Biochemist: The target is a hemerythrin domain-containing protein from Lacisediminimonas.

Target sequence: MPKHPSPHATSEIMRTLDEDHDKILALFDEFERIRHHADDETLQTLVETACTELIIHAQVEEEFFYPALMEALGSTDPIEEALVEHNVARQLIGELESMQPGDHCYSARFHVLGQYVRHHIDEERRRIFPQLPGAELDAGALAADLRHRRDALRGEFGLPDSGYEEEFGQRKGQLNSLLRH

Starting minibinder, 74 residues: RFFFLFDPDDPDDPRGRMRRRRIEAIETLRERLRKRGESSGKSEIVAEAIERYERDGNAAYLIELVRLIEKLKR

Co-folded model of the target and the binder:
């Protein structure tokens, strides 16, 4: 095994995490677009889905990504700050889980969670991801562990385990047909 | 240890509550969209959109389902 990860394996780690990041941010963006006019059921579905995706993503990072980085690079300020940010996010998610739309500050709590999550993702991309090429990691094994754990957690949280993923091209045709009618 | 309200060893594990809450919200949306789809004559499009979201749980499909809800409002 090489001591330094290949550029392709390092890119696979970042792509795996960024797939989750992009989905989560898109859910927060959609909530902000509709929060003042959507019905409670729509808002609740967005909030519950985003919170579930966040919990899964955070757990995968805590079990595999951050420990691998800490072993290779040591505990650094960006990694320690990211762990604290995960704690804050979990606290807000726990509060939302015990609430319903219409409860005092429900939408405000999700809004604040979204601001915190966006900050966290931006900092991770800016300060942590650039350290990966120089880290002494088995990047292929790490990428596989991230994906396997994510799939297992999706099952545990009751999200569909369809394996349906848009690779290239096919997704747009199906969705565009639905939207044009 | 994080300030984590979700403990898998707790018999009242919030994962089960999160799963139930999400499923309940989806079922409520399904019934609302079925009614709107029938009144607008677009029940097949609605059924297909709901099926895609339920099959994948994919954020993009949820966002497009939300957009369909807006188009069906009067």
């Amino acid at each position: 095994m090489p001591k330094h990860p290949s550029p392709h394996a390092t890119s696979e780690i970042m792509r795996t995490l960024d797939e989750d990041h992009d989905k989560i941010l898109a859910l927060f963006d959609e909530f902000e677009r509709i929060r003042h006019h959507a019905d409670d059921e729509t808002l609740q579905t967005l909030v519950e889905t985003a919170c579930t995706e966040l919990i899964i993503h955070a757990q995968v990072e805590e079990e595999f990504f951050y420990p691998a980085l800490m072993e290779a690079l040591g505990s650094t300020d960006p990694i320690e700050e990211a762990l604290v940010e995960h704690n804050v996010a979990r606290q807000l998610i726990g509060e939302l889980e015990s609430m319903q739309p219409g409860d005092h500050c429900y939408s405000a709590r999700f809004h604040v969670l979204g601001q915190y999550v966006r900050h966290h993702i931006d900092e991770e991309r800016r300060r942590i991801f650039p350290q990966l090429p120089g880290a002494e990691l088995d990047a292929g094994a790490l990428a596989a562990d991230l994906r396997h754990r994510r799939d297992a957690l999706r099952g545990e949280f009751g999200l569909p385990d369809s394996g349906y993923e848009e690779e290239f091209g096919q997704r747009k045709g199906q969705l565009n047909s639905l939207l044009r009618h | 240890r994080f300030f984590f309200l979700f403990d898998p060893d707790d018999p009242d594990d919030p994962r089960g509550r999160m799963r139930r809450r999400r499923i309940e919200a989806i079922e409520t949306l399904r019934e609302r969209l079925r009614k709107r789809g029938e009144s607008s004559g677009k029940s097949e499009i609605v059924a297909e959109a709901i099926e895609r979201y339920e099959r994948d749980g994919n954020a993009a499909y949820l966002i497009e389902l939300v957009r369909l809800i807006e188009k069906l409002k009067r």

How does the binder sit?

Structural biologist: The structures and binding effects here are all computed, and none is measured. The binder leans mainly on its first and third helices. On helix 1, Met18 packs against target Cys51 and Glu97, while Arg21 and Arg32 form salt bridges with target acids. On helix 3, Leu62, Ile63 and Val66 cover a patch including target Leu27, Thr45 and Leu46.

Biochemist: Does binding survive Arg21→Lys + Leu29→Phe intact?

Structural biologist: Yes, and it is predicted to improve. On helix 1, Lys21 keeps the salt bridge to target Glu48 and the hydrogen bonds to the Glu97 and Met99 backbone, adding one to the Leu96 backbone. Phe29 stays on target Thr45 and trades Glu41 for Thr42. Either substitution could be responsible, and both enter the template, our running best.

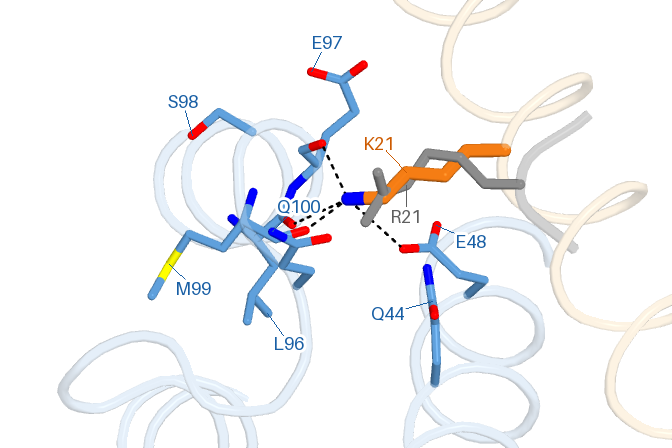
Arg21→Lys near target Glu48, Leu96, Glu97 and Met99, with the old side chain gray, the new one orange and target residues blue. In every panel, a dashed line is a polar contact in that particular model; the description keeps to bonds found in a majority of the models.

Biochemist: Is Lys21→Leu + Ile45→Trp a gain, a loss or neutral?

Structural biologist: A large predicted loss, with no reliable pose. Leucine cannot supply Lys21's salt bridge or side-chain hydrogen bonds, a plausible cause. But tryptophan also adds bulk on helix 2, where Ile45 only grazes target Leu178.

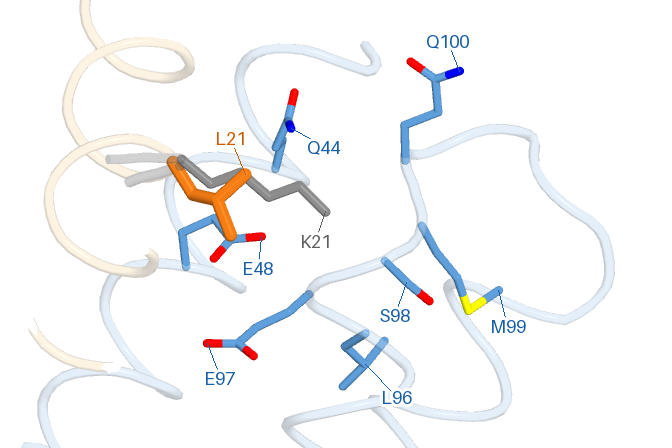
Lys21→Leu beside target Glu48, Leu96, Glu97 and Met99.

Biochemist: Does Tyr61→Leu + Leu62→Phe raise affinity?

Structural biologist: No, predicted affinity falls. On helix 3, Leu61 hardly reaches target Arg171, which the tyrosine packs against. Phe62 keeps target Thr45 and Leu46 but loses Thr49, and binder Val66 comes off Leu46. The ring may fit poorly, though the lost tyrosine could also matter.

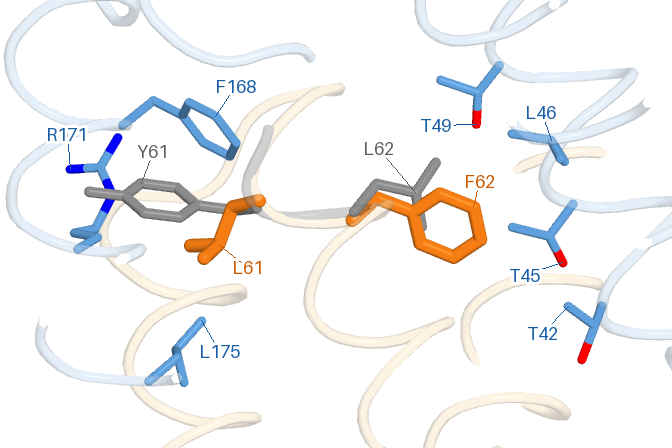
Tyr61→Leu + Leu62→Phe among target Thr45, Leu46, Thr49 and Arg171.

Biochemist: I only have budget for improvements. Does Phe6→Leu + Glu70→Asp qualify?

Structural biologist: It doesn't; predicted binding drops sharply and the placement becomes uncertain. In the template, loop residue Phe6 rests on target Phe157, while Glu70 on helix 3 pairs with target Arg33 and hydrogen-bonds to His37. The shorter aspartate may not reach, but I can't separate the two substitutions.

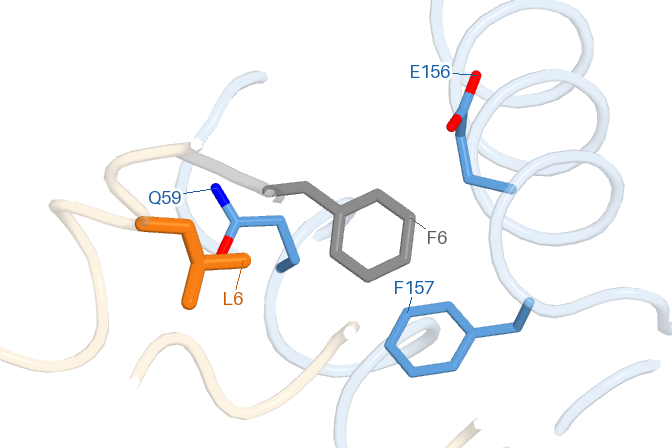
Phe6→Leu, overlaid on the template's pose, near target Glu156 and Phe157.

Biochemist: Does binding hold up with Leu62→His?

Structural biologist: No, it is predicted to weaken greatly, and no convincing pose emerges. Leu62 packs against target Thr45, Leu46 and Thr49. A flat, polar ring probably suits that surface less well than a branched, nonpolar chain.

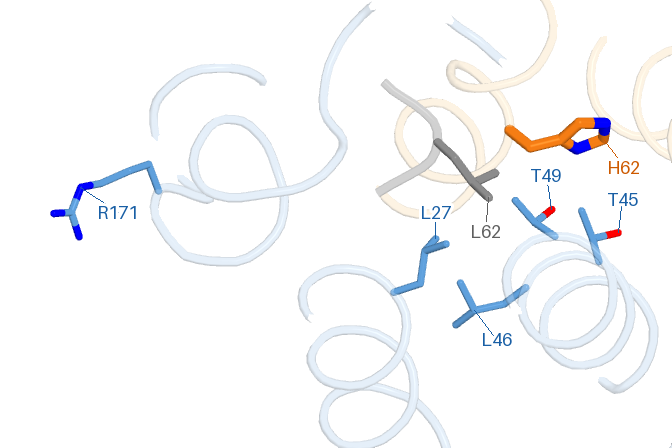
Leu62→His beside target Thr45, Leu46 and Thr49.

Biochemist: How would you label Glu64→Gln?

Structural biologist: A large predicted loss. Both side chains pack on target Leu175 from helix 3. Elsewhere, binder Lys21 loses its bond to the target Leu96 backbone, and binder Arg55 comes close to the like-charged target Arg171. Removing a negative charge may matter, but the contacts don't explain so steep a fall.

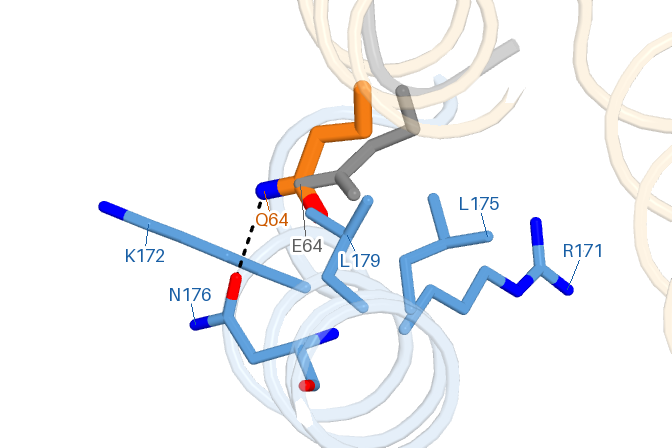
Glu64→Gln near target Arg171, Lys172 and Leu175.

Biochemist: Is Lys42→Asn + Leu62→Phe a gain in affinity?

Structural biologist: No, modelled affinity decreases. Binder position 42 only brushes the target either way. Phe62 adds target Leu27 to the leucine's contacts, but the pose shifts, and helix 1 loses its packing on target Glu41 and Gln44. Both Phe62 variants fare worse, which suggests the ring is too bulky, although neither isolates it.

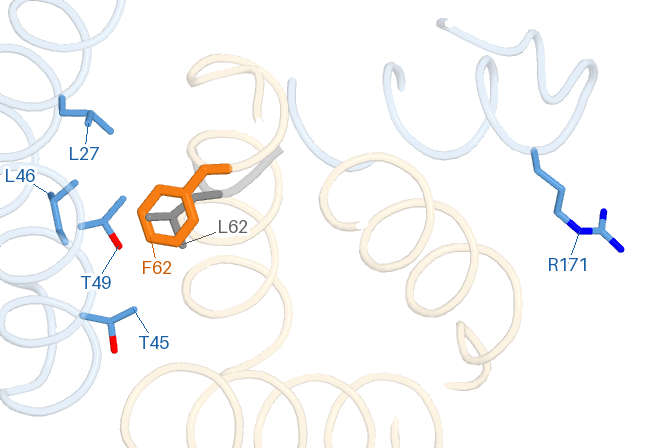
Leu62→Phe among target Leu27, Thr45, Leu46 and Thr49.

Biochemist: Does Phe4→Trp earn a place in my budget?

Structural biologist: It does; predicted binding goes up. In the template, Phe4 in the N-terminal loop has no persistent partner, whereas Trp4 packs on target Gln59. The larger ring probably spans the gap. Trp4 joins the template.

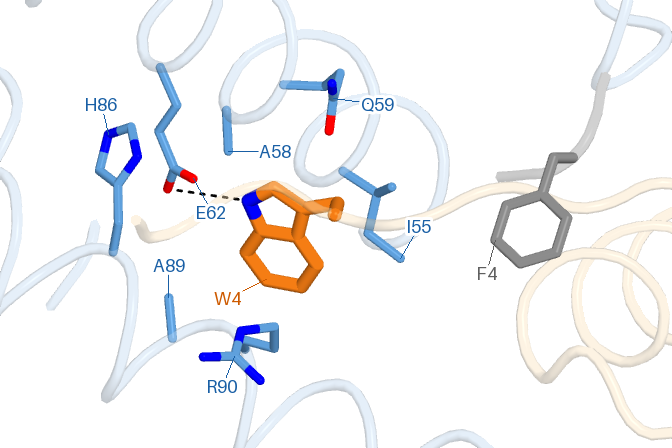
Phe4→Trp, with the old binder overlaid on the new pose, near target Gln59, Glu62 and His86.

Biochemist: Does binding survive Phe29→Met + Arg36→His?

Structural biologist: No, it weakens severely in the prediction. Met29 keeps target Thr45 but loses Thr42, and His36 gives up the arginine's salt bridge to target Asp39. Both changes loosen this end of helix 1, and either could account for the drop.

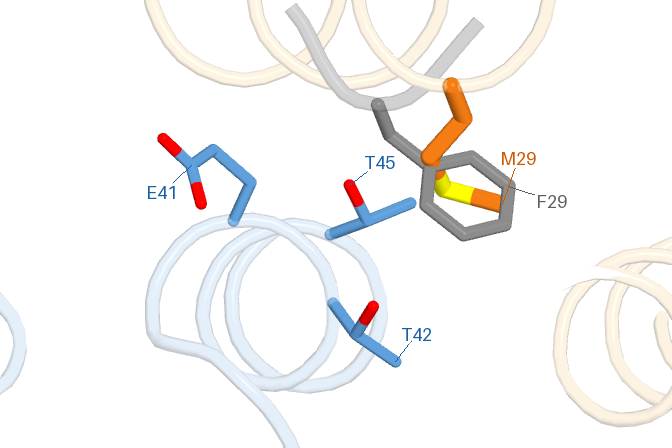
Phe29→Met beside target Glu41, Thr42 and Thr45.

Biochemist: Gain, loss or neutral for Leu5→Arg?

Structural biologist: A large predicted loss, without a dependable pose. Leu5, in the N-terminal loop, only skims target Gln59, so its contacts offer little explanation.

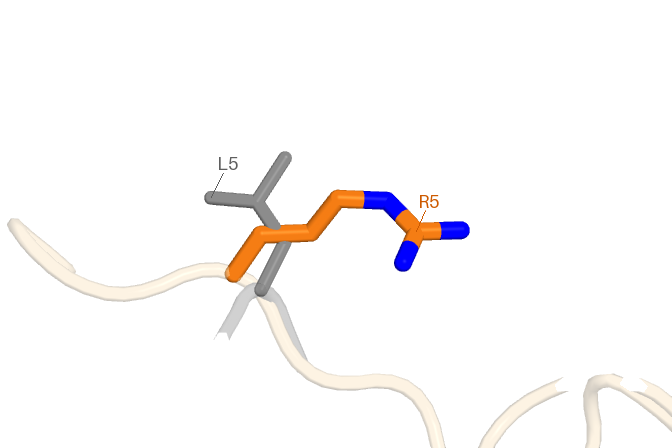
Leu5→Arg, overlaid on the template's pose, with no target residue close enough to draw.

Biochemist: Does Phe6→Pro + Arg19→Lys increase affinity?

Structural biologist: No, computed affinity falls a long way. Binder position 6 has no stable contact before or after. On helix 1, Lys19 keeps target Phe157 and the bond to the Glu156 backbone, but loses Gly158. The pose shifts, and binder Arg15 and Met18 lose packing. Proline may reshape the loop, though it isn't tested alone.

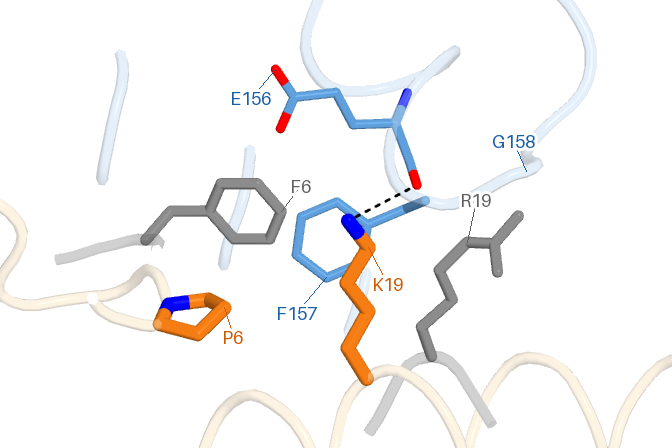
Phe6→Pro + Arg19→Lys, with target Glu156, Phe157 and Gly158.

Biochemist: Is Arg19→Lys + Ile69→Tyr worth paying for?

Structural biologist: Yes, expected binding rises. Lys19 again keeps its backbone bond, and packs on target Glu156 and Phe157. On helix 3, Ile69 scarcely meets target Thr42, whereas Tyr69 packs on and hydrogen-bonds to Asp39. The pose shifts, and binder Arg36 loses its bridge to that aspartate. Tyrosine's reach and hydroxyl plausibly help, but the credit belongs to the pair, and both join the template.

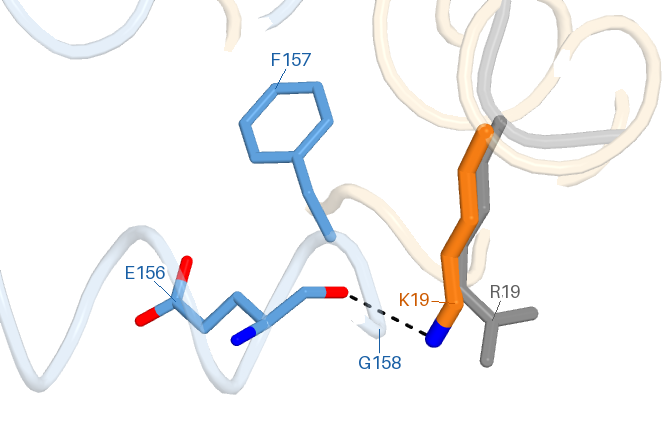
Arg19→Lys beside target Glu156, Phe157 and Gly158.

Biochemist: Does binding come through Leu5→Arg + Asp56→Thr intact?

Structural biologist: Yes, and the prediction improves. Neither Leu5 nor Arg5 holds a contact here. At the end of helix 2, Thr56 exchanges a backbone hydrogen bond with target Asp161 for packing on Glu165. Binder Arg52 gains target Phe168, and binder Gly57 bonds to Arg154. Removing a negative charge beside target acids may help. Arg5 fares badly alone on an earlier template, so its effect seems to depend on context. Both are carried forward.

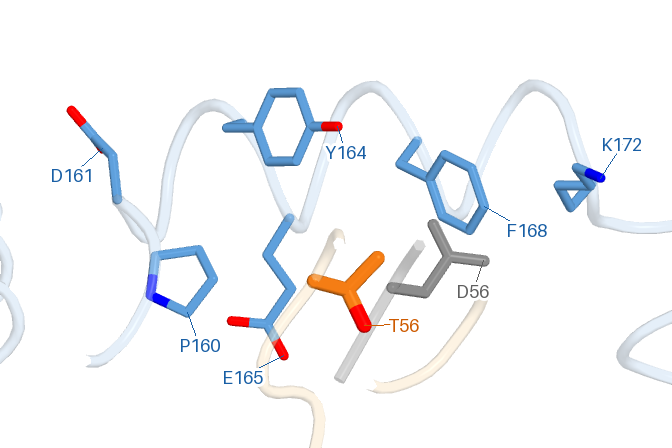
Asp56→Thr near target Asp161, Glu165 and Phe168.

Biochemist: Which label fits Ala60→Asp?

Structural biologist: Neutral, as predicted, so the template stands. Ala60 on helix 3 has no regular partner, and Asp60 forms a salt bridge with target Lys23. The pairing may only repay the cost of shedding water from the charges.

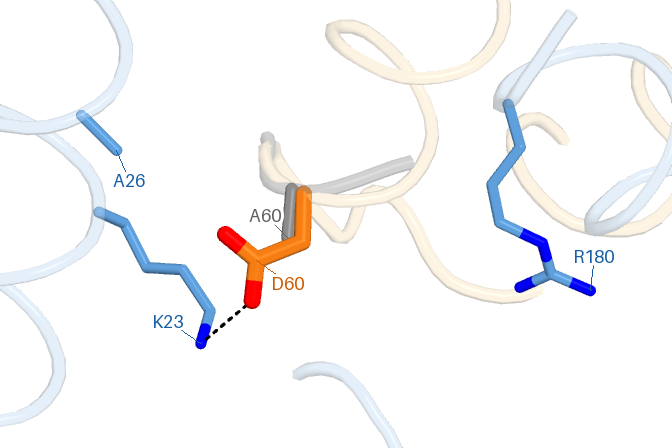
Ala60→Asp near target Lys23 and Ala26.

Biochemist: Does Arg1→Glu + Phe6→Glu boost affinity?

Structural biologist: No, predicted affinity is about the same. Arg1 has no lasting contact, and Glu1 just grazes target Gln59. Glu6 gives up Phe6's packing on target Glu156 and Phe157, while binder Arg15 gains a salt bridge to Glu156, perhaps compensating. So the ring at position 6 appears dispensable here.

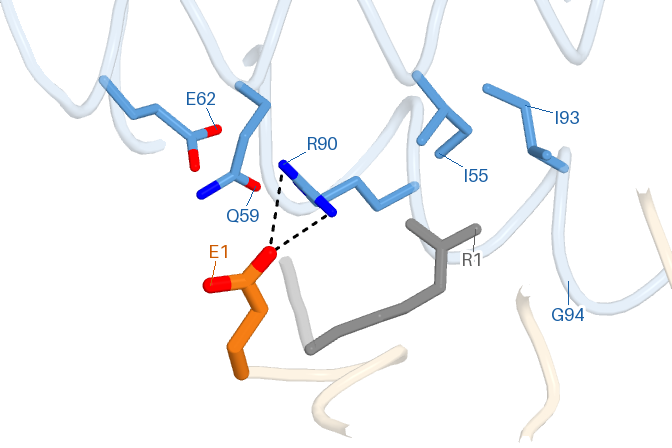
Arg1→Glu near target Gln59, Glu62 and Arg90.

Biochemist: Should I spend on Ile63→Leu?

Structural biologist: No, modelled binding is flat. Both isomers pack on target Ala26, Leu27 and Glu30, so this site on helix 3 seems to accept either branching pattern.

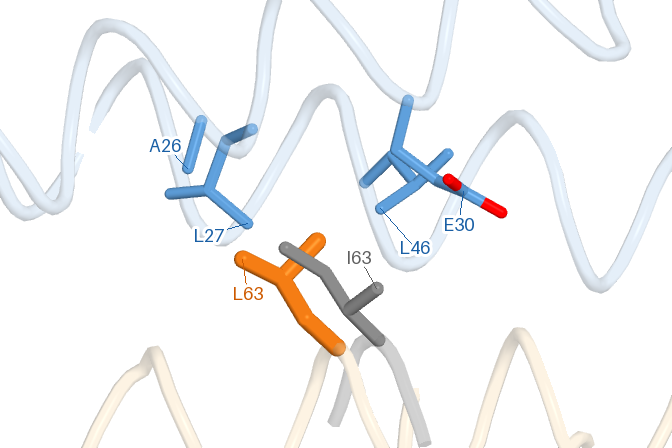
Ile63→Leu against target Ala26, Leu27 and Glu30.

Biochemist: Does binding withstand Met18→Leu + Arg67→Lys?

Structural biologist: Yes, it is predicted to stay roughly level. Leu18 keeps target Cys51 and Ile55, trading Ile93 and Glu97 for Phe157, so it remains in nonpolar company. Lys67 on helix 3 loses the salt bridge to target Glu30 but also avoids the like-charged Arg33. Binder Glu70 loses its bridge to Arg33 and moves clear of Glu30. These changes may cancel.

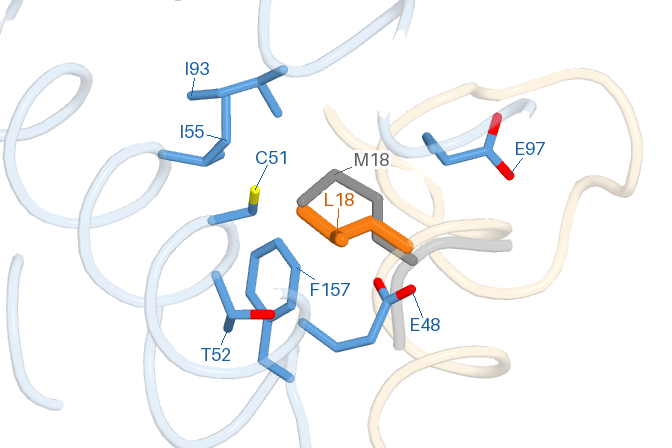
Met18→Leu among target Cys51, Ile55, Ile93 and Phe157.

Biochemist: And Ile26→Ser + Arg55→Trp: gain, loss or neutral?

Structural biologist: Neutral in the prediction. Ile26 on helix 1 only brushes the target, as does serine. On helix 2, Trp55 keeps target Phe168 but loses Tyr164, so the aromatic ring brings no evident advantage.

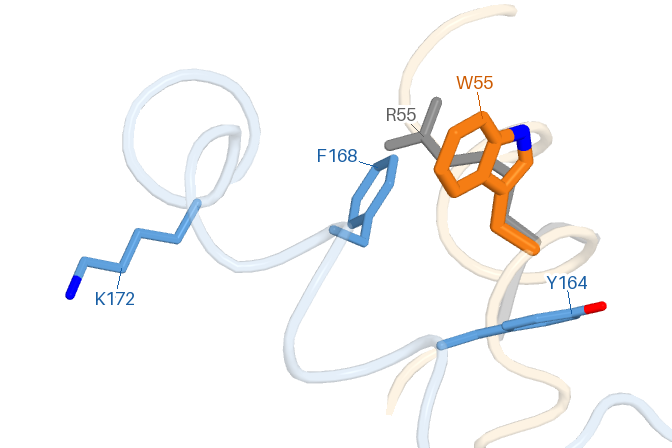
Arg55→Trp near target Tyr164 and Phe168.

Biochemist: Which design comes out best overall?

Structural biologist: The template carrying Phe4→Trp + Leu5→Arg + Arg19→Lys + Arg21→Lys + Leu29→Phe + Asp56→Thr + Ile69→Tyr. Its interface is modelled with confidence, and it is predicted to bind far better than the starting design.

Final sequence: RFFWRFDPDDPDDPRGRMKRKRIEAIETFRERLRKRGESSGKSEIVAEAIERYERTGNAAYLIELVRLYEKLKR

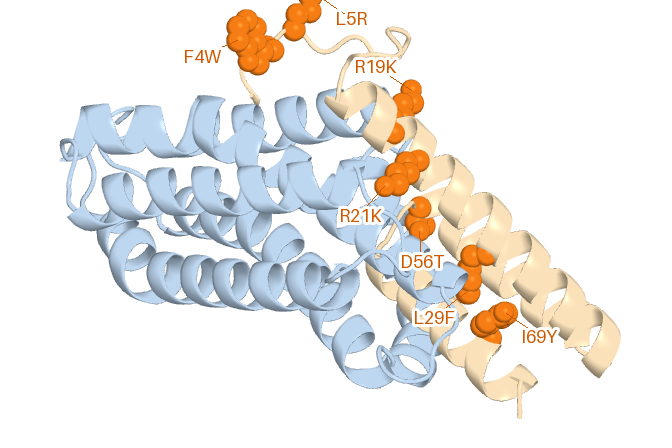
The final complex, with the target pale blue, the binder pale orange and side chains that differ from the start as orange spheres.

Biochemist: What does this target want from a binder?

Structural biologist: On helix 1, the predictions favor positive side chains facing the target's acids, especially Lys21 at Glu48 and the nearby backbone, alongside Arg17 and Arg32. They pair these with nonpolar packing from methionine or leucine at 18 and from Phe29.

On helix 3, they favor leucine at 62, isoleucine or leucine at 63, and keeping Val66 and the acidic Glu64. At the edges, they favor Tyr69 reaching target Asp39 and uncharged Thr56 beside target Glu165, though each arrives with a second substitution. Trp4 helps on its own, but its contact does not persist in the final model.

They argue against rings at 62 and glutamine at 64. From paired substitutions, they also caution against leucine at 21, proline at 6 and shortening Glu70. An added salt bridge need not improve predicted binding, and loop substitutions have to be judged in the design that carries them.